# Substitutions in a minibinder against a methyltransferase small domain-containing protein

The target is a methyltransferase small domain-containing protein.

Target sequence: MIGRKYLTSKDVFNPKYFRTSEFMARHICVTPEDEVLDIGTGSGILAIVAGFKARRVLAVDINPEAVRIAQKNIKRHGLESTVRVIEGDLFSSLPSGSIFDVILINPPYLEGIPQDNLGLALYDPAKSLIKRFFKEASHYLKPDGFVQMAYSSIAEPERVLRIANEFGWRFQTLAESKELFETYIIWKLTPDREK

Starting binder sequence: GLKLEDLTDEYEEIYEELKEEAKELFGDDFEEYEDEFKEAFEDAVEFVEEILKDVNDEEKYITAVRVFGSFAIEELAEEKQ

Structure prediction before any mutation:
Amino acid sequence: MIGRKYLTSKDVFNPKYFRTSEFMARHICVTPEDEVLDIGTGSGILAIVAGFKARRVLAVDINPEAVRIAQKNIKRHGLESTVRVIEGDLFSSLPSGSIFDVILINPPYLEGIPQDNLGLALYDPAKSLIKRFFKEASHYLKPDGFVQMAYSSIAEPERVLRIANEFGWRFQTLAESKELFETYIIWKLTPDREK
Amino acid sequence: GLKLEDLTDEYEEIYEELKEEAKELFGDDFEEYEDEFKEAFEDAVEFVEEILKDVNDEEKYITAVRVFGSFAIEELAEEKQ
Repeated sequence: MIGRKYLTSKDVFNPKYFRTSEFMARHICVTPEDEVLDIGTGSGILAIVAGFKARRVLAVDINPEAVRIAQKNIKRHGLESTVRVIEGDLFSSLPSGSIFDVILINPPYLEGIPQDNLGLALYDPAKSLIKRFFKEASHYLKPDGFVQMAYSSIAEPERVLRIANEFGWRFQTLAESKELFETYIIWKLTPDREK
Repeated sequence: GLKLEDLTDEYEEIYEELKEEAKELFGDDFEEYEDEFKEAFEDAVEFVEEILKDVNDEEKYITAVRVFGSFAIEELAEEKQ
């Protein structure tokens, strides 16, 4: 019960999200000079890992309870000088002129209509969040910047890559982890240099 | 470079702190699960050593073990309720 107050909450924590975030954390490609954006940070795991390795991390989540929990974890461990968390829908709340070396995202990928904040962490009907992400993300990347995205074999990854391609993104697979009923996938995505 | 075995005493101190927190959550039931809590903490140490393998800063390792050790212990405590 008490552990839910510091790390997890039923409204924030999803075991699938945690396992894919842990897998993605093992493959984060950042340098000490990098400015990093973590979208959909949840409890803050990816942002915290990135914060140990990069110059600065800005984390965003649409769920205010996730923001509160992530801020609490960051404060509890003295990480405020490196990791900052704000509430927002994708890029909507970013400070004007924000640009990053790396954007991290572990998006929802189940089909279905979210009914609450936990559902927002799990479902992306018609891949609408993914489409908005790929439409906007390149505006927030430095010239050599890239996206690292976690995904799953059960969520039509070929469809997501086609969407990415339609919005001008190239991809490479950085890692896969075969699990009992799905394969976790990490992609590196870069915008095309020519329009 | 950085010799991670030199941090064993620091990690043991962190585990003892986290163990006391786990005892407050479980009370008398803690002894039944003690080996699992220790294993979860050691897994967190291995995770930190993997993600920070290119980092040469002992203070970052100690802080990260405290962070991810806390995550591991609290998650296991929630699972066992």

All structures here are computer models of the binder with its target, and every outcome is a prediction drawn from them, not a measurement.

## F47E+L52M

Problem: How does F47E+L52M, in binder helix 2, compare with the starting design?

Solution: The mutant is a far poorer predicted binder, with no reliable placement on the target. Binder Phe47 originally rests against target Glu22, Ala25, Arg26 and Val49, and binder Leu52 against target Phe52. Replacing a ring with a negative charge beside Glu22 may be the trouble, but neither substitution is tested alone.

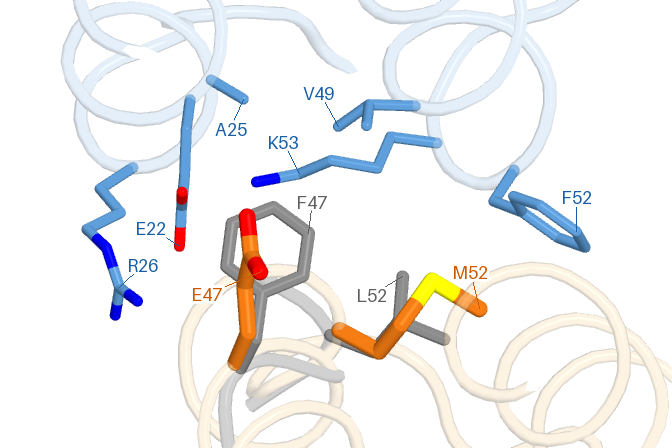
F47E+L52M overlaid on the earlier pose near target Glu22, Arg26 and Phe52, with old side chains gray, new ones orange and target residues blue. Only one of the repeated predictions is pictured each time, with dashes for its possible hydrogen bonds; the text follows the consensus of the predictions, so the two can differ.

## L25M+I51Q

Problem: What happens with L25M in helix 1 and I51Q in helix 2?

Solution: This mutant scores far below the running best, and its pose is uncertain. Binder Leu25 has no lasting target contact, whereas Ile51 lies against target Arg26 and Val49. Polar glutamine may suit that spot badly, though L25M could also contribute.

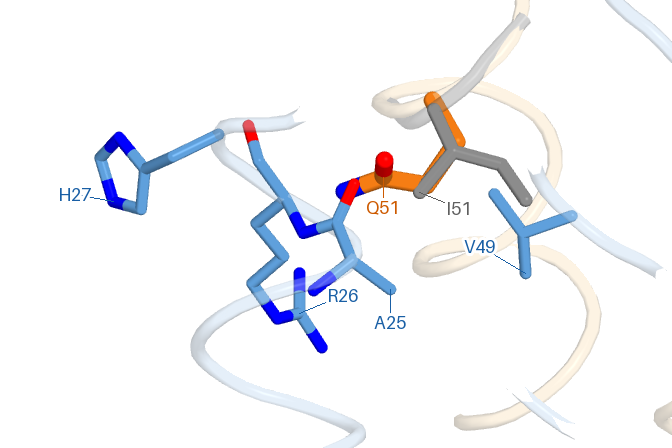
I51Q overlaid on the earlier pose near target Arg26 and Val49.

## I51A+F71M+E74L

Problem: How does the binder fare with I51A in helix 2 and F71M+E74L in helix 3?

Solution: It becomes a much poorer predicted binder and cannot be placed confidently. The substitutions shrink Ile51, remove the Phe71 ring from target Leu7, Ile45 and Ile48, and take away the charge that pairs Glu74 with target Arg76. This mutant alone cannot separate their effects.

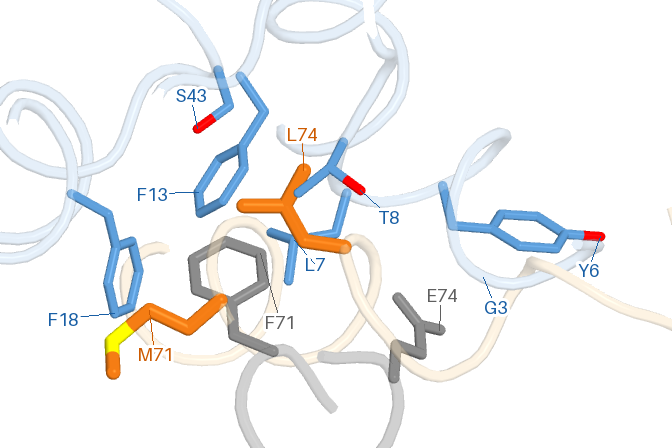
F71M and E74L overlaid on the earlier pose near target Leu7, Phe13 and Phe18.

## E74L

Problem: What does E74L do alone?

Solution: It scores far below the running best, leaving no trustworthy pose. Leucine cannot form the salt bridge that binder Glu74 makes with target Arg76, which suggests that this charge helps anchor helix 3.

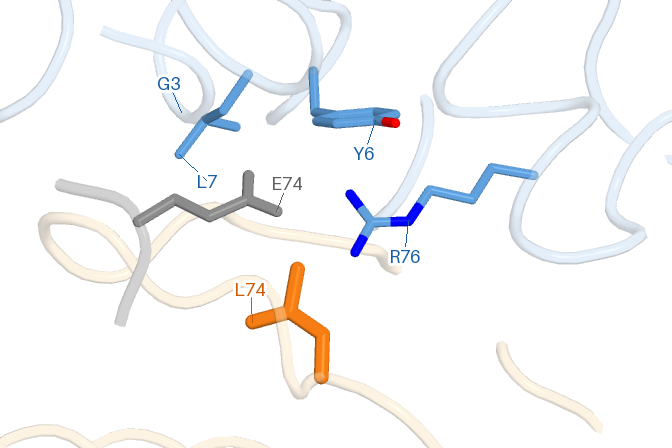
E74L overlaid on the earlier pose near target Leu7 and Arg76.

## D28E+I51A+E74L

Problem: What comes of combining the loop substitution D28E with I51A+E74L?

Solution: The result is a far poorer predicted binder without a settled pose. Binder Asp28 makes no consistent target contact, and losing Glu74 is probably explanation enough.

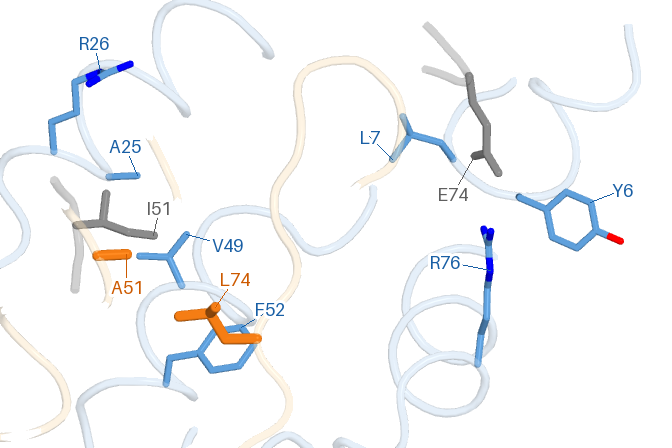
I51A and E74L overlaid on the earlier pose near target Arg26, Val49 and Arg76.

## F71M

Problem: How does F71M fare by itself?

Solution: It scores about level with the running best and is not kept. The binder shifts: Met71 meets target Asn73 instead of Leu7, Ile45 and Ile48, while binder Phe68 reaches target Phe52. The new packing may offset the old, so a ring seems dispensable at position 71.

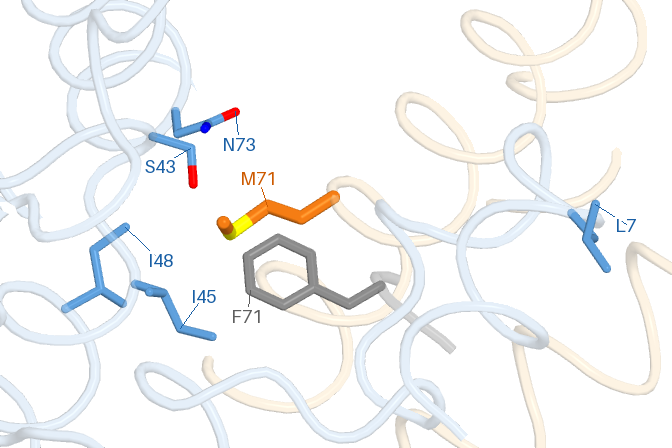
F71M with target Leu7, Ile45, Ile48 and Asn73.

## K60L+E78K

Problem: What is the effect of K60L+E78K, toward opposite ends of helix 3?

Solution: The mutant falls far below the running best, with no dependable pose. Binder Lys60 lies against target Phe52 and hydrogen-bonds to its backbone, a bond that a leucine side chain cannot make. Binder Glu78 only grazes target Thr8, but its charge reversal may matter too.

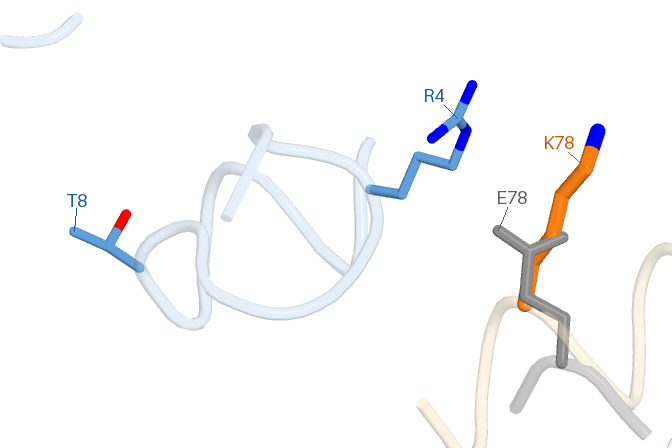
E78K with target Arg4 and Thr8.

## I51A+F71M

Problem: Where does I51A+F71M rank?

Solution: It is a better predicted binder and becomes the running best. Ala51 gives up target Arg26 but keeps Val49 and the backbone hydrogen bond to Lys53. The pose shifts, Met71 settles against target Ser43 and Asn73, and salt bridges form from binder Asp54 to target Lys53 and binder Glu74 to target Lys72.

Since F71M alone is neutral, I51A makes the difference in this pairing, perhaps by leaving room for the binder to reseat. The comparison also singles out E74L as the liability in I51A+F71M+E74L.

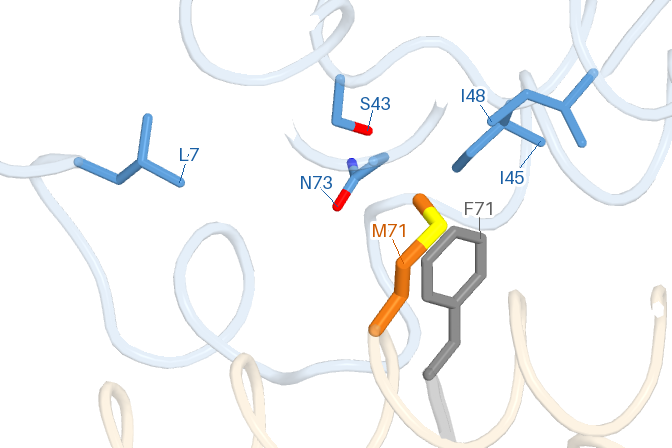
F71M with target Ser43, Ile45 and Asn73.

## E75Q

Problem: What does E75Q, in helix 3, do to the running best?

Solution: It makes little predicted difference and is set aside. Gln75 leans on target Phe18 just as Glu75 does, so that contact apparently needs no charge.

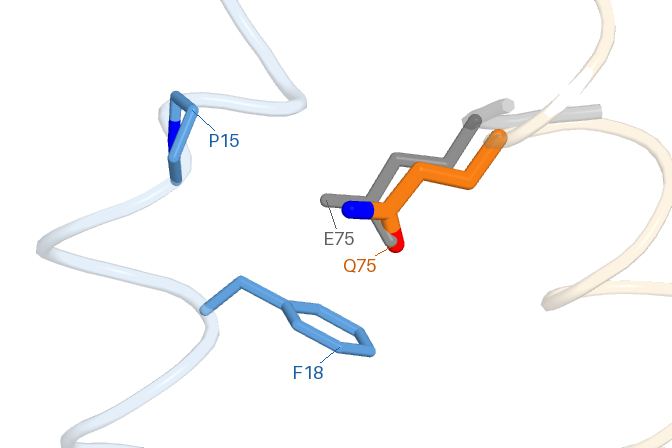
E75Q with target Pro15 and Phe18.

## E74L+E75Q

Problem: How does E74L+E75Q compare with the running best?

Solution: It scores far below, and the model finds no convincing pose. Binder Glu74 now pairs with target Lys72 as well as Arg76, and leucine can pair with neither. Because E75Q alone is tolerated, E74L is the likely cause.

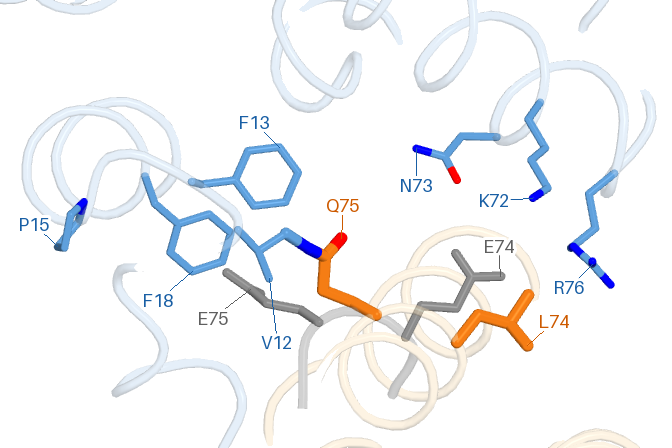
E74L+E75Q with target Phe18, Lys72 and Arg76.

## E50D+E58Q+V65L

Problem: What follows from E50D in helix 2 and E58Q+V65L in helix 3?

Solution: The mutant scores above the running best and replaces it. Binder Glu50 by now only rests against target Arg26, and the shorter Asp50 restores a salt bridge present in the starting design. Binder Met71 also gains target Ile45, and binder Glu78 gains target Phe13. Positions 58 and 65 have no steady target contact before or after. The salt bridge is a plausible reason, but no substitution can be credited individually.

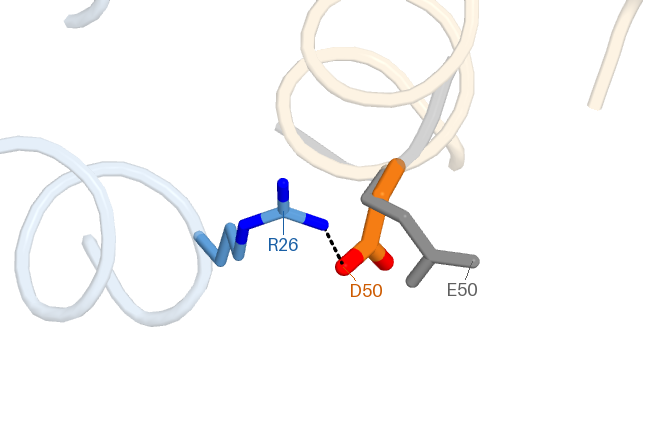
E50D with target Arg26.

## R66F

Problem: How does R66F, in helix 3, fare?

Solution: This is a poorer predicted binder than the running best. Arginine and phenylalanine alike only brush target His77, so the ring gains nothing there. Binder Ala51 loses its contact with target Val49, though the local contacts do not explain why.

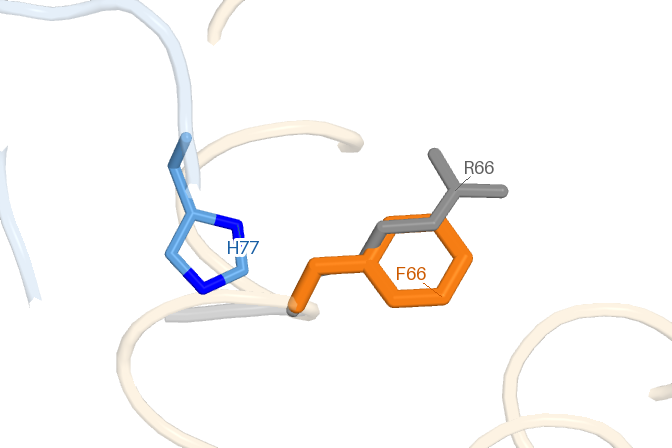
R66F with target His77.

## A51E+L52M

Problem: What happens when neighboring helix 2 positions change in A51E+L52M?

Solution: The mutant scores far below the running best and has no reliable pose. Glutamate puts a charge where Ala51 meets hydrophobic target Val49, echoing the polar I51Q. However, L52M also alters a side chain that touches target Phe52, so either could be responsible.

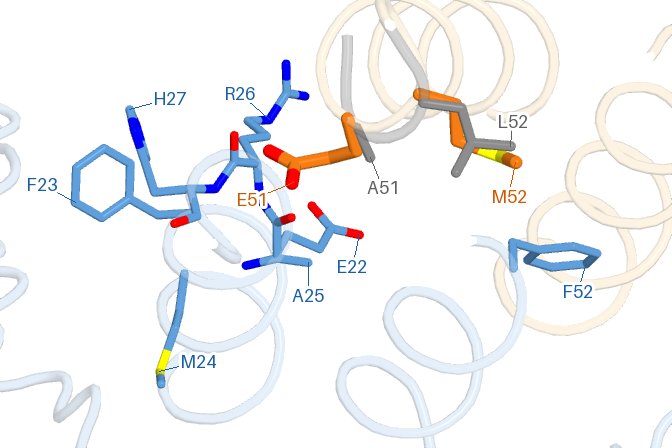
A51E+L52M overlaid on the earlier pose near target Ala25, Arg26 and Phe52.

## F47R+L52I+A64W

Problem: What is the outcome of F47R+L52I in helix 2 with A64W in helix 3?

Solution: A much poorer predicted binder results, with its placement unresolved. Arginine brings a positive charge beside target Arg26, where Phe47 also covers Ala25, Ile45 and Val49. Binder Leu52 and Ala64 both touch target Phe52, which a differently branched isoleucine or a bulky tryptophan might crowd. Their separate effects are unknown.

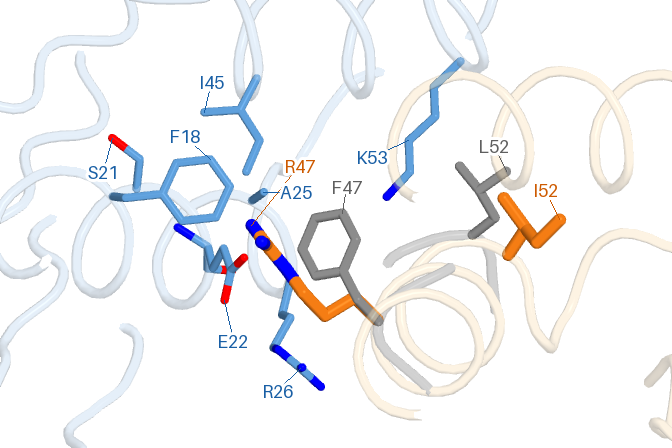
F47R and L52I overlaid on the earlier pose near target Glu22, Arg26 and Ile45.

## E75Q after E50D+E58Q+V65L

Problem: What does E75Q do now that the running best carries E50D+E58Q+V65L?

Solution: Here it gives a better predicted binder and is kept. Gln75 retains target Phe18, adds packing against Phe13 and hydrogen-bonds to the Phe13 backbone, while binder Glu79 reaches target Pro15. Unlike glutamate, glutamine can donate a side-chain hydrogen bond. Its earlier neutral result suggests that the benefit depends on the intervening substitutions positioning helix 3 near Phe13.

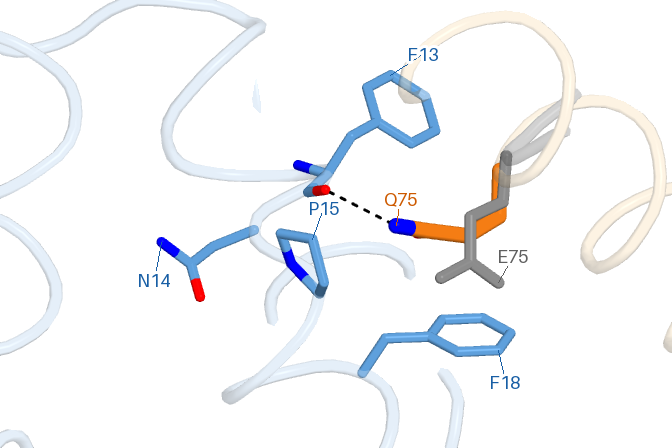
E75Q with target Phe13, Pro15 and Phe18.

## What the target favors

The best design overall carries E50D+I51A+E58Q+V65L+F71M+E75Q. It scores far above the starting design, and its modeled interface is confident.

Final binder sequence: GLKLEDLTDEYEEIYEELKEEAKELFGDDFEEYEDEFKEAFEDAVEFVEDALKDVNDQEKYITALRVFGSMAIEQLAEEKQ

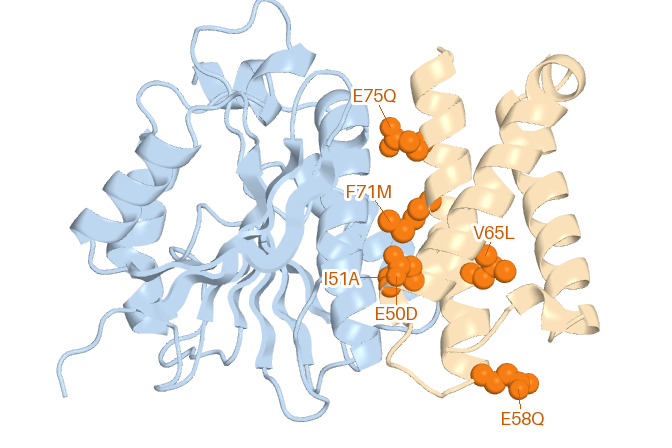
The final complex, with the target pale blue, the binder pale orange and side chains that differ from the start as orange spheres.

The predictions favor a hydrophobic center. Binder Phe47, Val67 and Phe68 together cover target Ile45, Ile48 and Val49, while binder Leu52, Lys60, Thr63 and Ala64 surround target Phe52. Small alanine at position 51 does well alongside flexible methionine at 71.

Around that center, the models favor acidic side chains facing the target's basic ones: binder Glu21 with Arg76, Asp50 with Arg26, Asp54 with Lys53, and Glu74 with Lys72 in the final pose. Hydrogen-bond donors at binder positions 60 and 75 reach the backbone of target Phe52 and Phe13, respectively.

The clearest substitution to avoid is E74L, since every mutant carrying it is a far poorer predicted binder. R66F is also disfavored, less severely. Charges at position 47, long polar side chains at 51, and changes to Leu52, Lys60 or Ala64 look risky, although that evidence comes only from combined substitutions.